# Mutations in a minibinder against a GIY-YIG domain-containing protein

The target was a GIY-YIG domain-containing protein.

Target sequence: MAAVDEIAKSWNVYVVRCADGSLYTGIATDVGRRLDEHRHSDRGAKYLRGRGPLALVFAGEVSDRSHASRVEHRIKRLSKARKEALLRSPAELRVLMQAW

Starting binder: EFKMTADAKALMEKYAERIADKLGGEKGKKSAAESYAAIELLAADKSDKPLTLDLSFVLENGKTVDIKFAIKSIEDLFDYFEAVLDALEQ

Structure prediction before any mutation:
């Protein structure tokens, strides 16, 4: 019984709010660890350095990395206003994520 | 590709109603009818003819917004709804 592929890992899409109110979208298998990297290490996104405190405002599981990338791309295409609207209604965003 | 699950269909219907409510009056009623027709055609996978959704409205600041999309897929319909909602909710 060799665990060879991504069976042991789920992919997630997440959204972080920076101190200035701006939003960052990313994907990860472990959102908690990725957020810790953003907060405390050189492995975090350069965009997020110095923009703390960082708040996780959304996380949702998707089926695989390719799905996560599609969702990330779709969210990044949205205007700030549309992102904010979906964050206020996260059940709607989850429906869209599963359709994307 | 955007998948028309039952939950996705219901959400598209909610978007259609939200737009209709914001437009109001006869324009809102017409927009809802056209949107529902598009949703049903795509849900039945019977969109063998191009469908165009064409909406014009005036914002409170007097600016005219014209939005016209050719709808051949569920993704096109979602993009149309997002463009309209983005304009109406600004």
């Amino acid at each position: 019984m060799a665990a060879v592929d991504e069976i042991a890992k789920s992919w997630n899409v997440y959204v972080v709010r920076c101190a200035d109110g701006s939003l960052y979208t990313g994907i990860a298998t472990d959102v908690g660890r990725r957020l810790d990297e953003h907060r405390h290490s050189d492995r975090g996104a350069k965009y997020l350095r110095g923009r703390g405190p960082l708040a996780l405002v959304f996380a949702g599981e998707v089926s695989d990395r390719s799905h996560a990338s599609r969702v990330e791309h779709r969210i990044k295409r949205l205007s700030k206003a549309r992102k904010e609207a979906l964050l206020r209604s996260p059940a709607e965003l989850r429906v869209l994520m599963q359709a994307w | 590709e955007f998948k028309m699950t039952a939950d996705a269909k219901a959400l598209m219907e909610k978007y259609a109603e939200r737009i209709a409510d914001k437009l109001g009056g006869e324009k809102g009623k017409k927009s809802a009818a056209e949107s529902y027709a598009a949703i049903e055609l795509l849900a039945a996978d019977k969109s063998d003819k191009p469908l165009t959704l064409d909406l014009s409205f005036v914002l409170e600041n007097g600016k005219t917004v014209d939005i016209k999309f050719a709808i051949k897929s569920i993704e096109d319909l979602f993009d149309y709804f997002e463009a309209v909602l983005d304009a109406l909710e600004q």

All structures and binding outcomes described here were predicted by computation, and none was measured.

## Phe2Pro and Ala8Met

Phe2Pro with Ala8Met had a large positive predicted effect relative to the starting binder. In helix 1, Ala8 had only grazed target Val95 and Ala99, whereas the longer methionine packed against both and against Gln98. In the N-terminal loop, proline gave up the packing of Phe2 on target Ala99 and Trp100 and just brushed Gln98.

Better nonpolar coverage by Met8 was a plausible cause, although neither mutation was tested alone. This variant became the baseline, the design on which further mutations were made and judged.

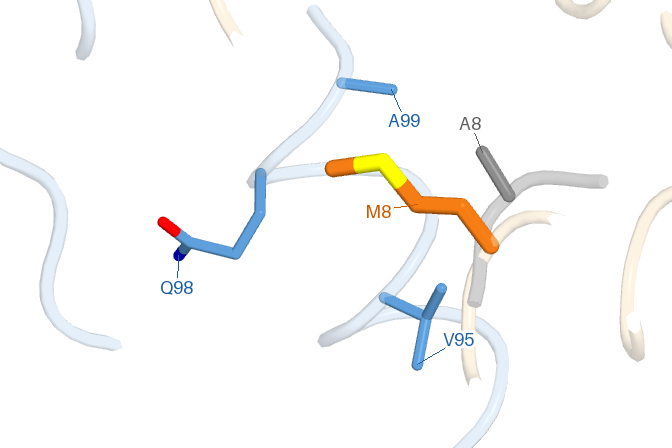
Ala8Met beside target Val95, Gln98 and Ala99, with the old side chain gray, the new one orange and target residues blue. Each close-up shows one of several predicted models, with close polar atoms joined by dashes; a bond that most other predictions lack is treated as absent in the text.

## Asp86Glu and Gln90Asn

The predicted effect of Asp86Glu with Gln90Asn was strongly negative. Asp86, in helix 3, had hydrogen-bonded to the backbone and side chain of target Ser79, which the terminal Gln90 touched lightly. The variant could not be placed reliably on the target, leaving its contacts unknown.

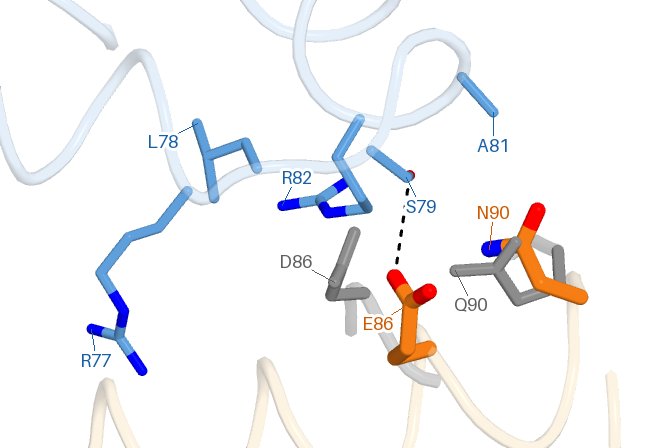
Asp86Glu and Gln90Asn near target Arg77, Ser79 and Arg82.

## Asp86Glu and Gln90Met

Pairing Asp86Glu with Gln90Met also had a large negative predicted effect. Glu86 kept one hydrogen bond to target Ser79 but lost the bond to its backbone, and Met90 made no stable contact. The shared mutation suggested that glutamate, one methylene longer, fitted this site less well than aspartate.

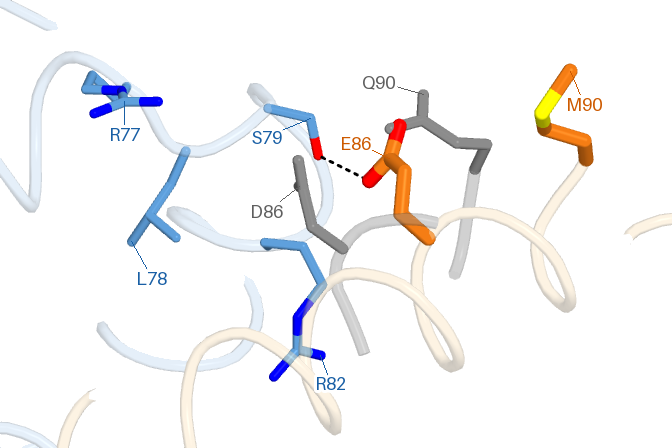
Asp86Glu and Gln90Met near target Leu78, Ser79 and Arg82.

## Met8Ser and Leu85Asp

For Met8Ser with Leu85Asp, the prediction was strongly negative. Serine reduced the packing of Met8 to a glancing contact with target Val95. In helix 3, Leu85 had rested against target Arg82, which aspartate scarcely reached despite its complementary charge. Either loss of nonpolar surface could have been responsible.

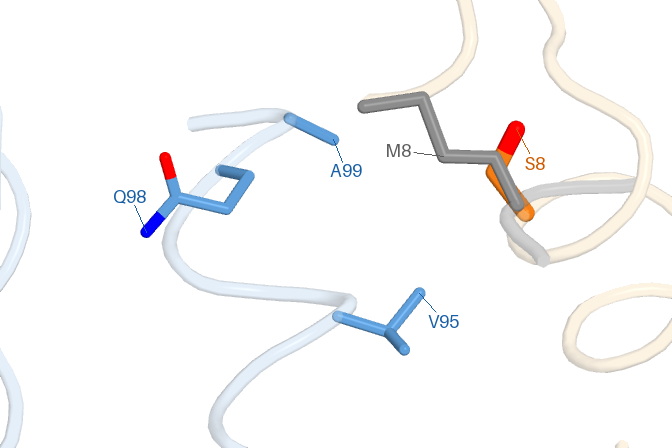
Met8Ser beside target Val95, Gln98 and Ala99.

## Lys14His and Leu85Gln

Lys14His and Leu85Gln together produced a large negative predicted effect. Position 14, in helix 1, stayed in marginal contact with target Glu92. Gln85 lost most of leucine's contact with target Arg82, and Met8 lost its packing on target Gln98 and Ala99, suggesting a wider shift in the fit.

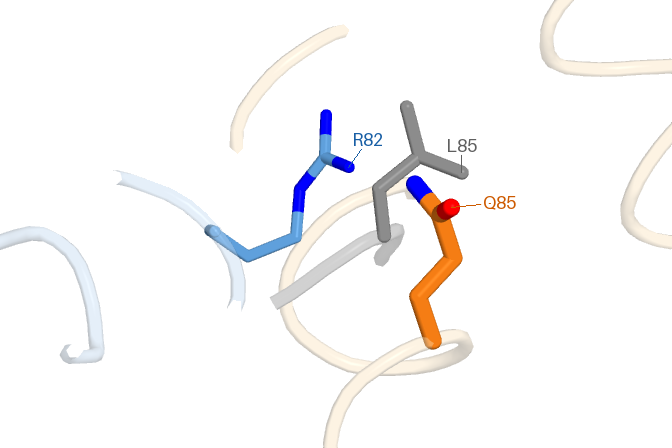
Leu85Gln beside target Arg82.

## Glu82Gln and Leu85Lys

The helix 3 mutations Glu82Gln and Leu85Lys were strongly negative in predicted effect. Binder Glu82 had formed a salt bridge with target Arg82 and packed against target Leu96. No dependable binding arrangement emerged, but removing an acid and adding a base beside an arginine probably made the electrostatics less favorable.

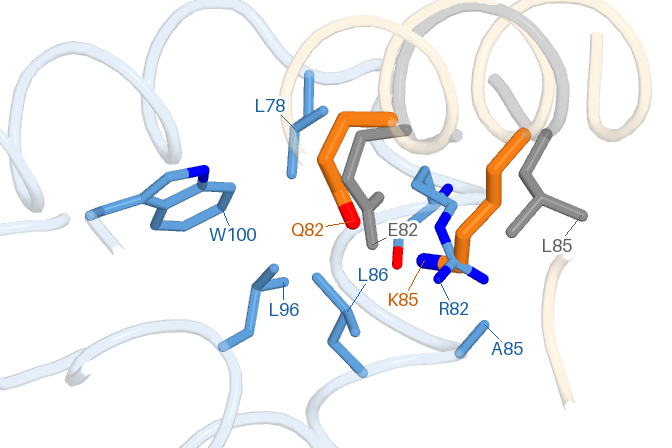
Glu82Gln and Leu85Lys overlaid on the baseline pose, near target Leu78, Arg82 and Leu96.

## Lys14Asn and Glu75Asp

A large negative predicted effect followed from Lys14Asn with Glu75Asp. Asn14 still only skimmed target Glu92. In helix 3, the shorter Asp75 preserved the salt bridge to target Arg74 but lost contact with target Trp100. Met8 also moved from target Gln98 and Ala99 to Leu96. The modest changes at the mutated sites did not readily explain so large a penalty.

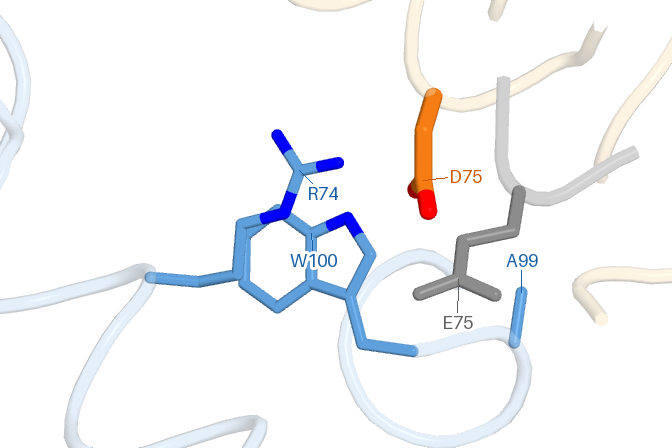
Glu75Asp beside target Arg74, Ala99 and Trp100.

## Pro2Asn and Asp7Trp

Combining Pro2Asn with Asp7Trp gave a strongly negative prediction. Pro2 had brushed target Gln98, and Asp7, in helix 1, had lain against target Val95. Tryptophan may have been too bulky there, but the modelled complex was too uncertain to show a cause.

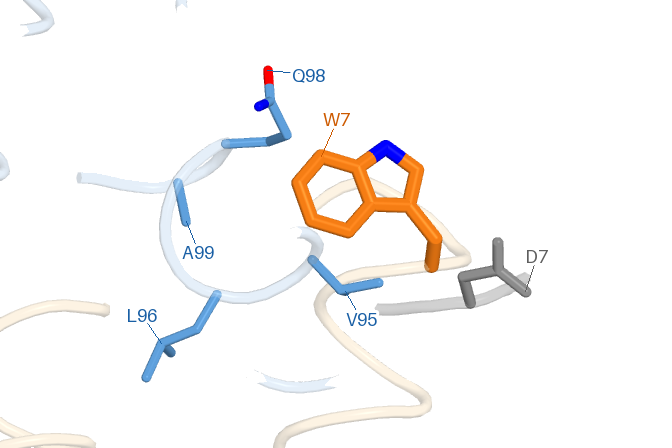
Asp7Trp near target Val95, Leu96, Gln98 and Ala99.

## Glu1Ser and Glu82Phe

The predicted effect of Glu1Ser with Glu82Phe was positive. Neither residue at the binder's N terminus made a lasting contact, which pointed to position 82 as the likelier cause. Phenylalanine gave up the salt bridge to target Arg82 and instead packed against that residue, Leu78 and Leu96. Two leucines and the aliphatic stem of an arginine can offer a good surface for an aromatic ring.

Target Arg82 gained a salt bridge with binder Asp86, while binder Tyr15 switched its hydrogen bond from that arginine to target Glu92. Binder Glu75 lost its salt bridge to target Arg74, and binder Asp79 its hydrogen bond to target Trp100. Both mutations were carried forward into the new baseline.

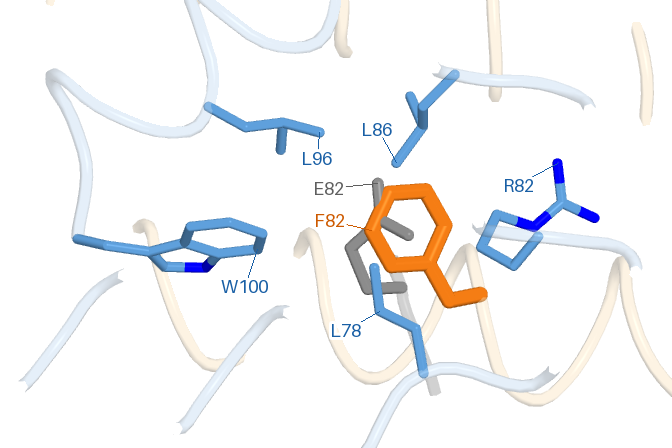
Glu82Phe among target Leu78, Arg82, Leu86, Leu96 and Trp100.

## Met12Leu and Glu75Ala

Met12Leu with Glu75Ala was about neutral in predicted effect, and the baseline was kept. Position 12, in helix 1, had no persistent target contact in either form. Alanine lost most of the packing of Glu75 on target Arg74, Ala99 and Trp100, suggesting that those contacts were dispensable in this background.

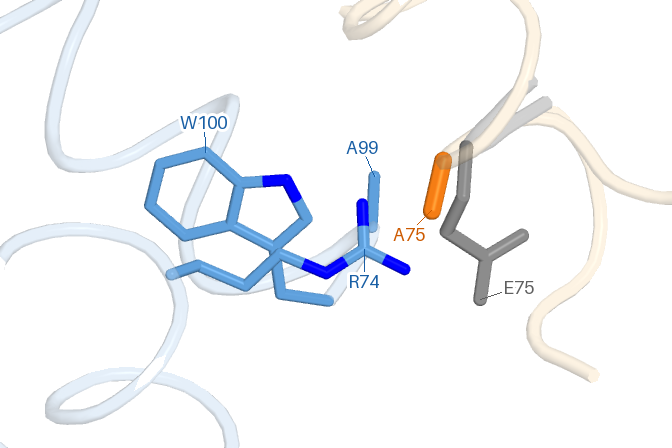
Glu75Ala beside target Arg74, Ala99 and Trp100.

## Asp7Leu and Tyr15Arg

Asp7Leu and Tyr15Arg, both in helix 1, had a large negative predicted effect. Asp7 had contacted target Val95, and Tyr15 had hydrogen-bonded to target Glu92. The new contacts could not be assigned with confidence, although Arg15 might have been repelled by nearby target Arg82.

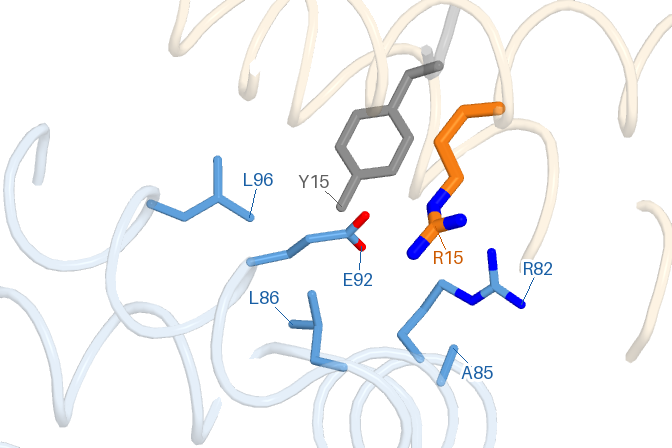
Tyr15Arg near target Arg82, Leu86 and Glu92.

## Asp7Asn and Leu11His

With Asp7Asn and Leu11His, the predicted effect was strongly negative. In helix 1, Leu11 had packed against target Glu92, Val95 and Leu96, and histidine lost the last of these. Asn7 barely reached target Val95, and a baseline salt bridge between binder Lys14 and target Glu92 disappeared. The polar imidazole was probably a poor substitute for leucine on this largely hydrophobic surface.

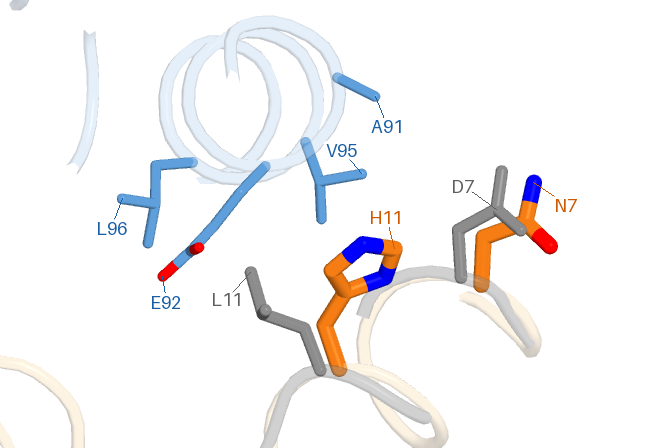
Leu11His and Asp7Asn beside target Glu92, Val95 and Leu96.

## Tyr15Asp and Asp86Ser

Introducing Tyr15Asp and Asp86Ser had a large negative predicted effect. No trustworthy pose was obtained. Serine could not have kept the salt bridge from Asp86 to target Arg82, however, and Asp15 replaced a hydrogen-bond partner of target Glu92 with a like charge. Either could have contributed.

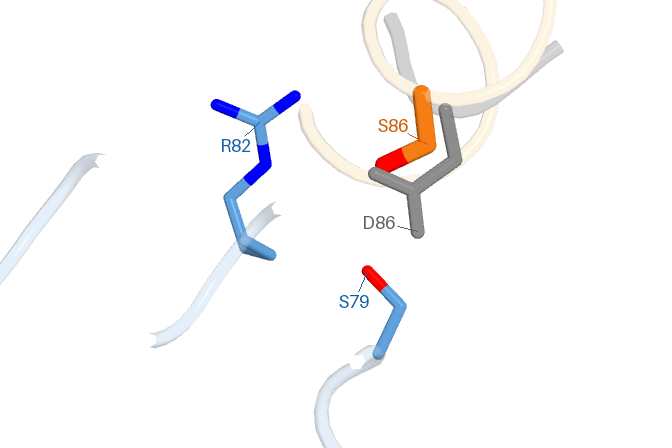
Asp86Ser overlaid on the baseline pose, beside target Ser79 and Arg82.

## Phe78Tyr and Phe82Val

The prediction for Phe78Tyr with Phe82Val was strongly negative. In helix 3, Tyr78 kept phenylalanine's contact with target Leu96 but traded target Ala99 for Trp100. The smaller Val82 no longer reached target Leu96, and Met8 slipped off target Gln98 and Ala99. Poorer filling of the hydrophobic patch was a likely explanation.

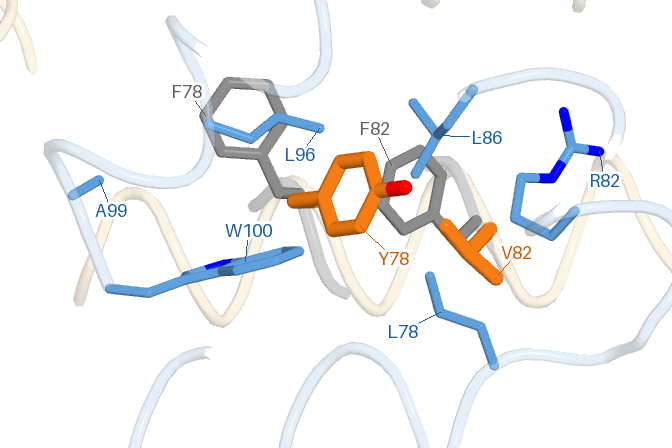
Phe78Tyr and Phe82Val near target Leu78, Arg82, Leu96 and Trp100.

## Phe82Trp and Asp86Trp

Phe82Trp with Asp86Trp produced a large negative predicted effect. Trp82 gained a backbone hydrogen bond with target Arg82 and exchanged contact with target Leu78 for Leu86. Trp86 lay against target Ala81 and Arg82 but lacked aspartate's hydrogen bond and salt bridge. Binder Glu89 also lost its salt bridge to target Arg82, so the added bulk apparently could not make up for the lost charge pairing.

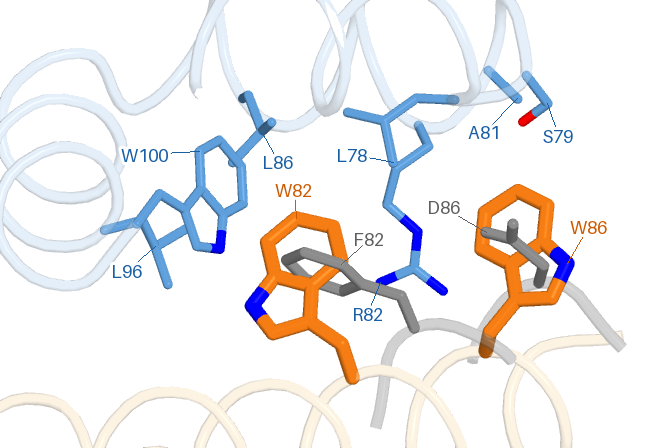
Phe82Trp and Asp86Trp near target Leu78, Ser79, Arg82 and Leu96.

## Phe82Tyr and Asp86Gln

For Phe82Tyr with Asp86Gln, the predicted effect was again strongly negative. Tyrosine retained the packing partners of Phe82 and added a hydrogen bond to target Arg82. Gln86 hydrogen-bonded to the backbone of target Ser79 but only packed against target Arg82. The missing salt bridge was the more evident cost, though a penalty from the tyrosine hydroxyl could not be excluded.

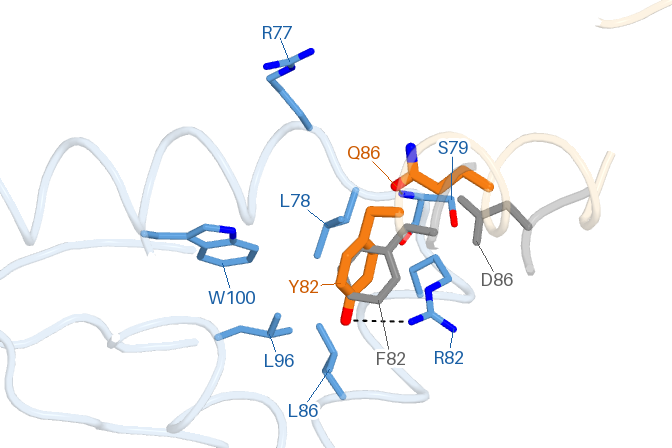
Phe82Tyr and Asp86Gln near target Leu78, Ser79, Arg82 and Leu96.

## Tyr15Trp and Ile74Phe

Tyr15Trp and Ile74Phe had a large negative predicted effect. Trp15 kept the hydrogen bond to target Glu92 and added packing on target Leu86, while Phe74, in helix 3, lost isoleucine's faint contact with target Ala99. These local changes explained little, but Met8 also lost its packing on target Val95 and Gln98, perhaps because the larger rings displaced helix 1.

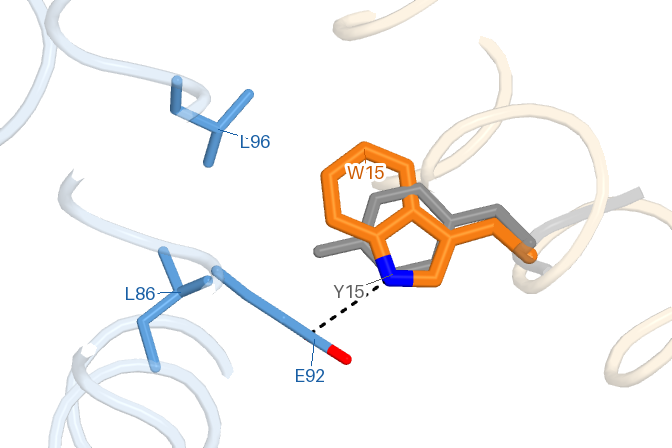
Tyr15Trp beside target Leu86, Glu92 and Leu96.

## Glu1Ser, Phe2Pro, Ala8Met and Glu82Phe together

The best design overall carried Glu1Ser, Phe2Pro, Ala8Met and Glu82Phe. Their combined predicted effect was strongly positive relative to the start, and the interface was modelled with confidence.

Final binder: SPKMTADMKALMEKYAERIADKLGGEKGKKSAAESYAAIELLAADKSDKPLTLDLSFVLENGKTVDIKFAIKSIEDLFDYFFAVLDALEQ

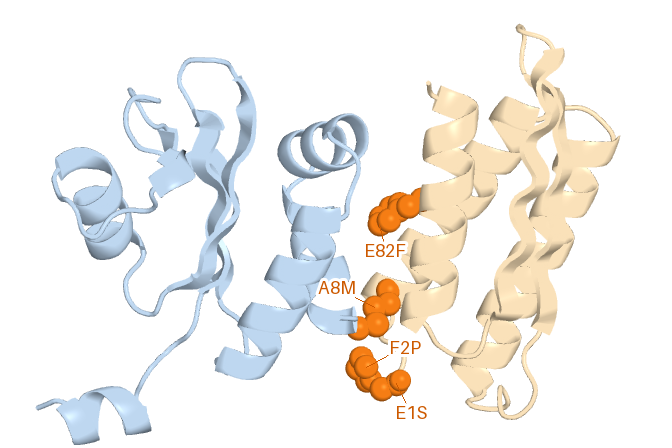
The final complex, with the target pale blue, the binder pale orange and side chains that differ from the start as orange spheres.

The predictions favored a binder that covered the target's nonpolar surface with two helices. Helix 1 placed Met8 and Leu11 across target Val95, Leu96, Gln98 and Ala99. Helix 3 set Phe78 against target Leu96 and Ala99, and Phe82 among target Leu78, Arg82 and Leu96.

Around this core, the favored side chains were polar or charged. Binder Asp86 engaged target Ser79 and, together with binder Glu89, paired with target Arg82. Binder Asp79 paired with target Arg74, while binder Lys14 and Tyr15 met target Glu92. Positions 12 and 75 tolerated leucine and alanine, respectively.

Because mutations came in pairs, preferences at single positions remained inferences. The predictions favored keeping aspartate at binder position 86 and tyrosine at 15, avoiding small or polar replacements at 8, 11 and 85, and keeping added positive charge away from target Arg82.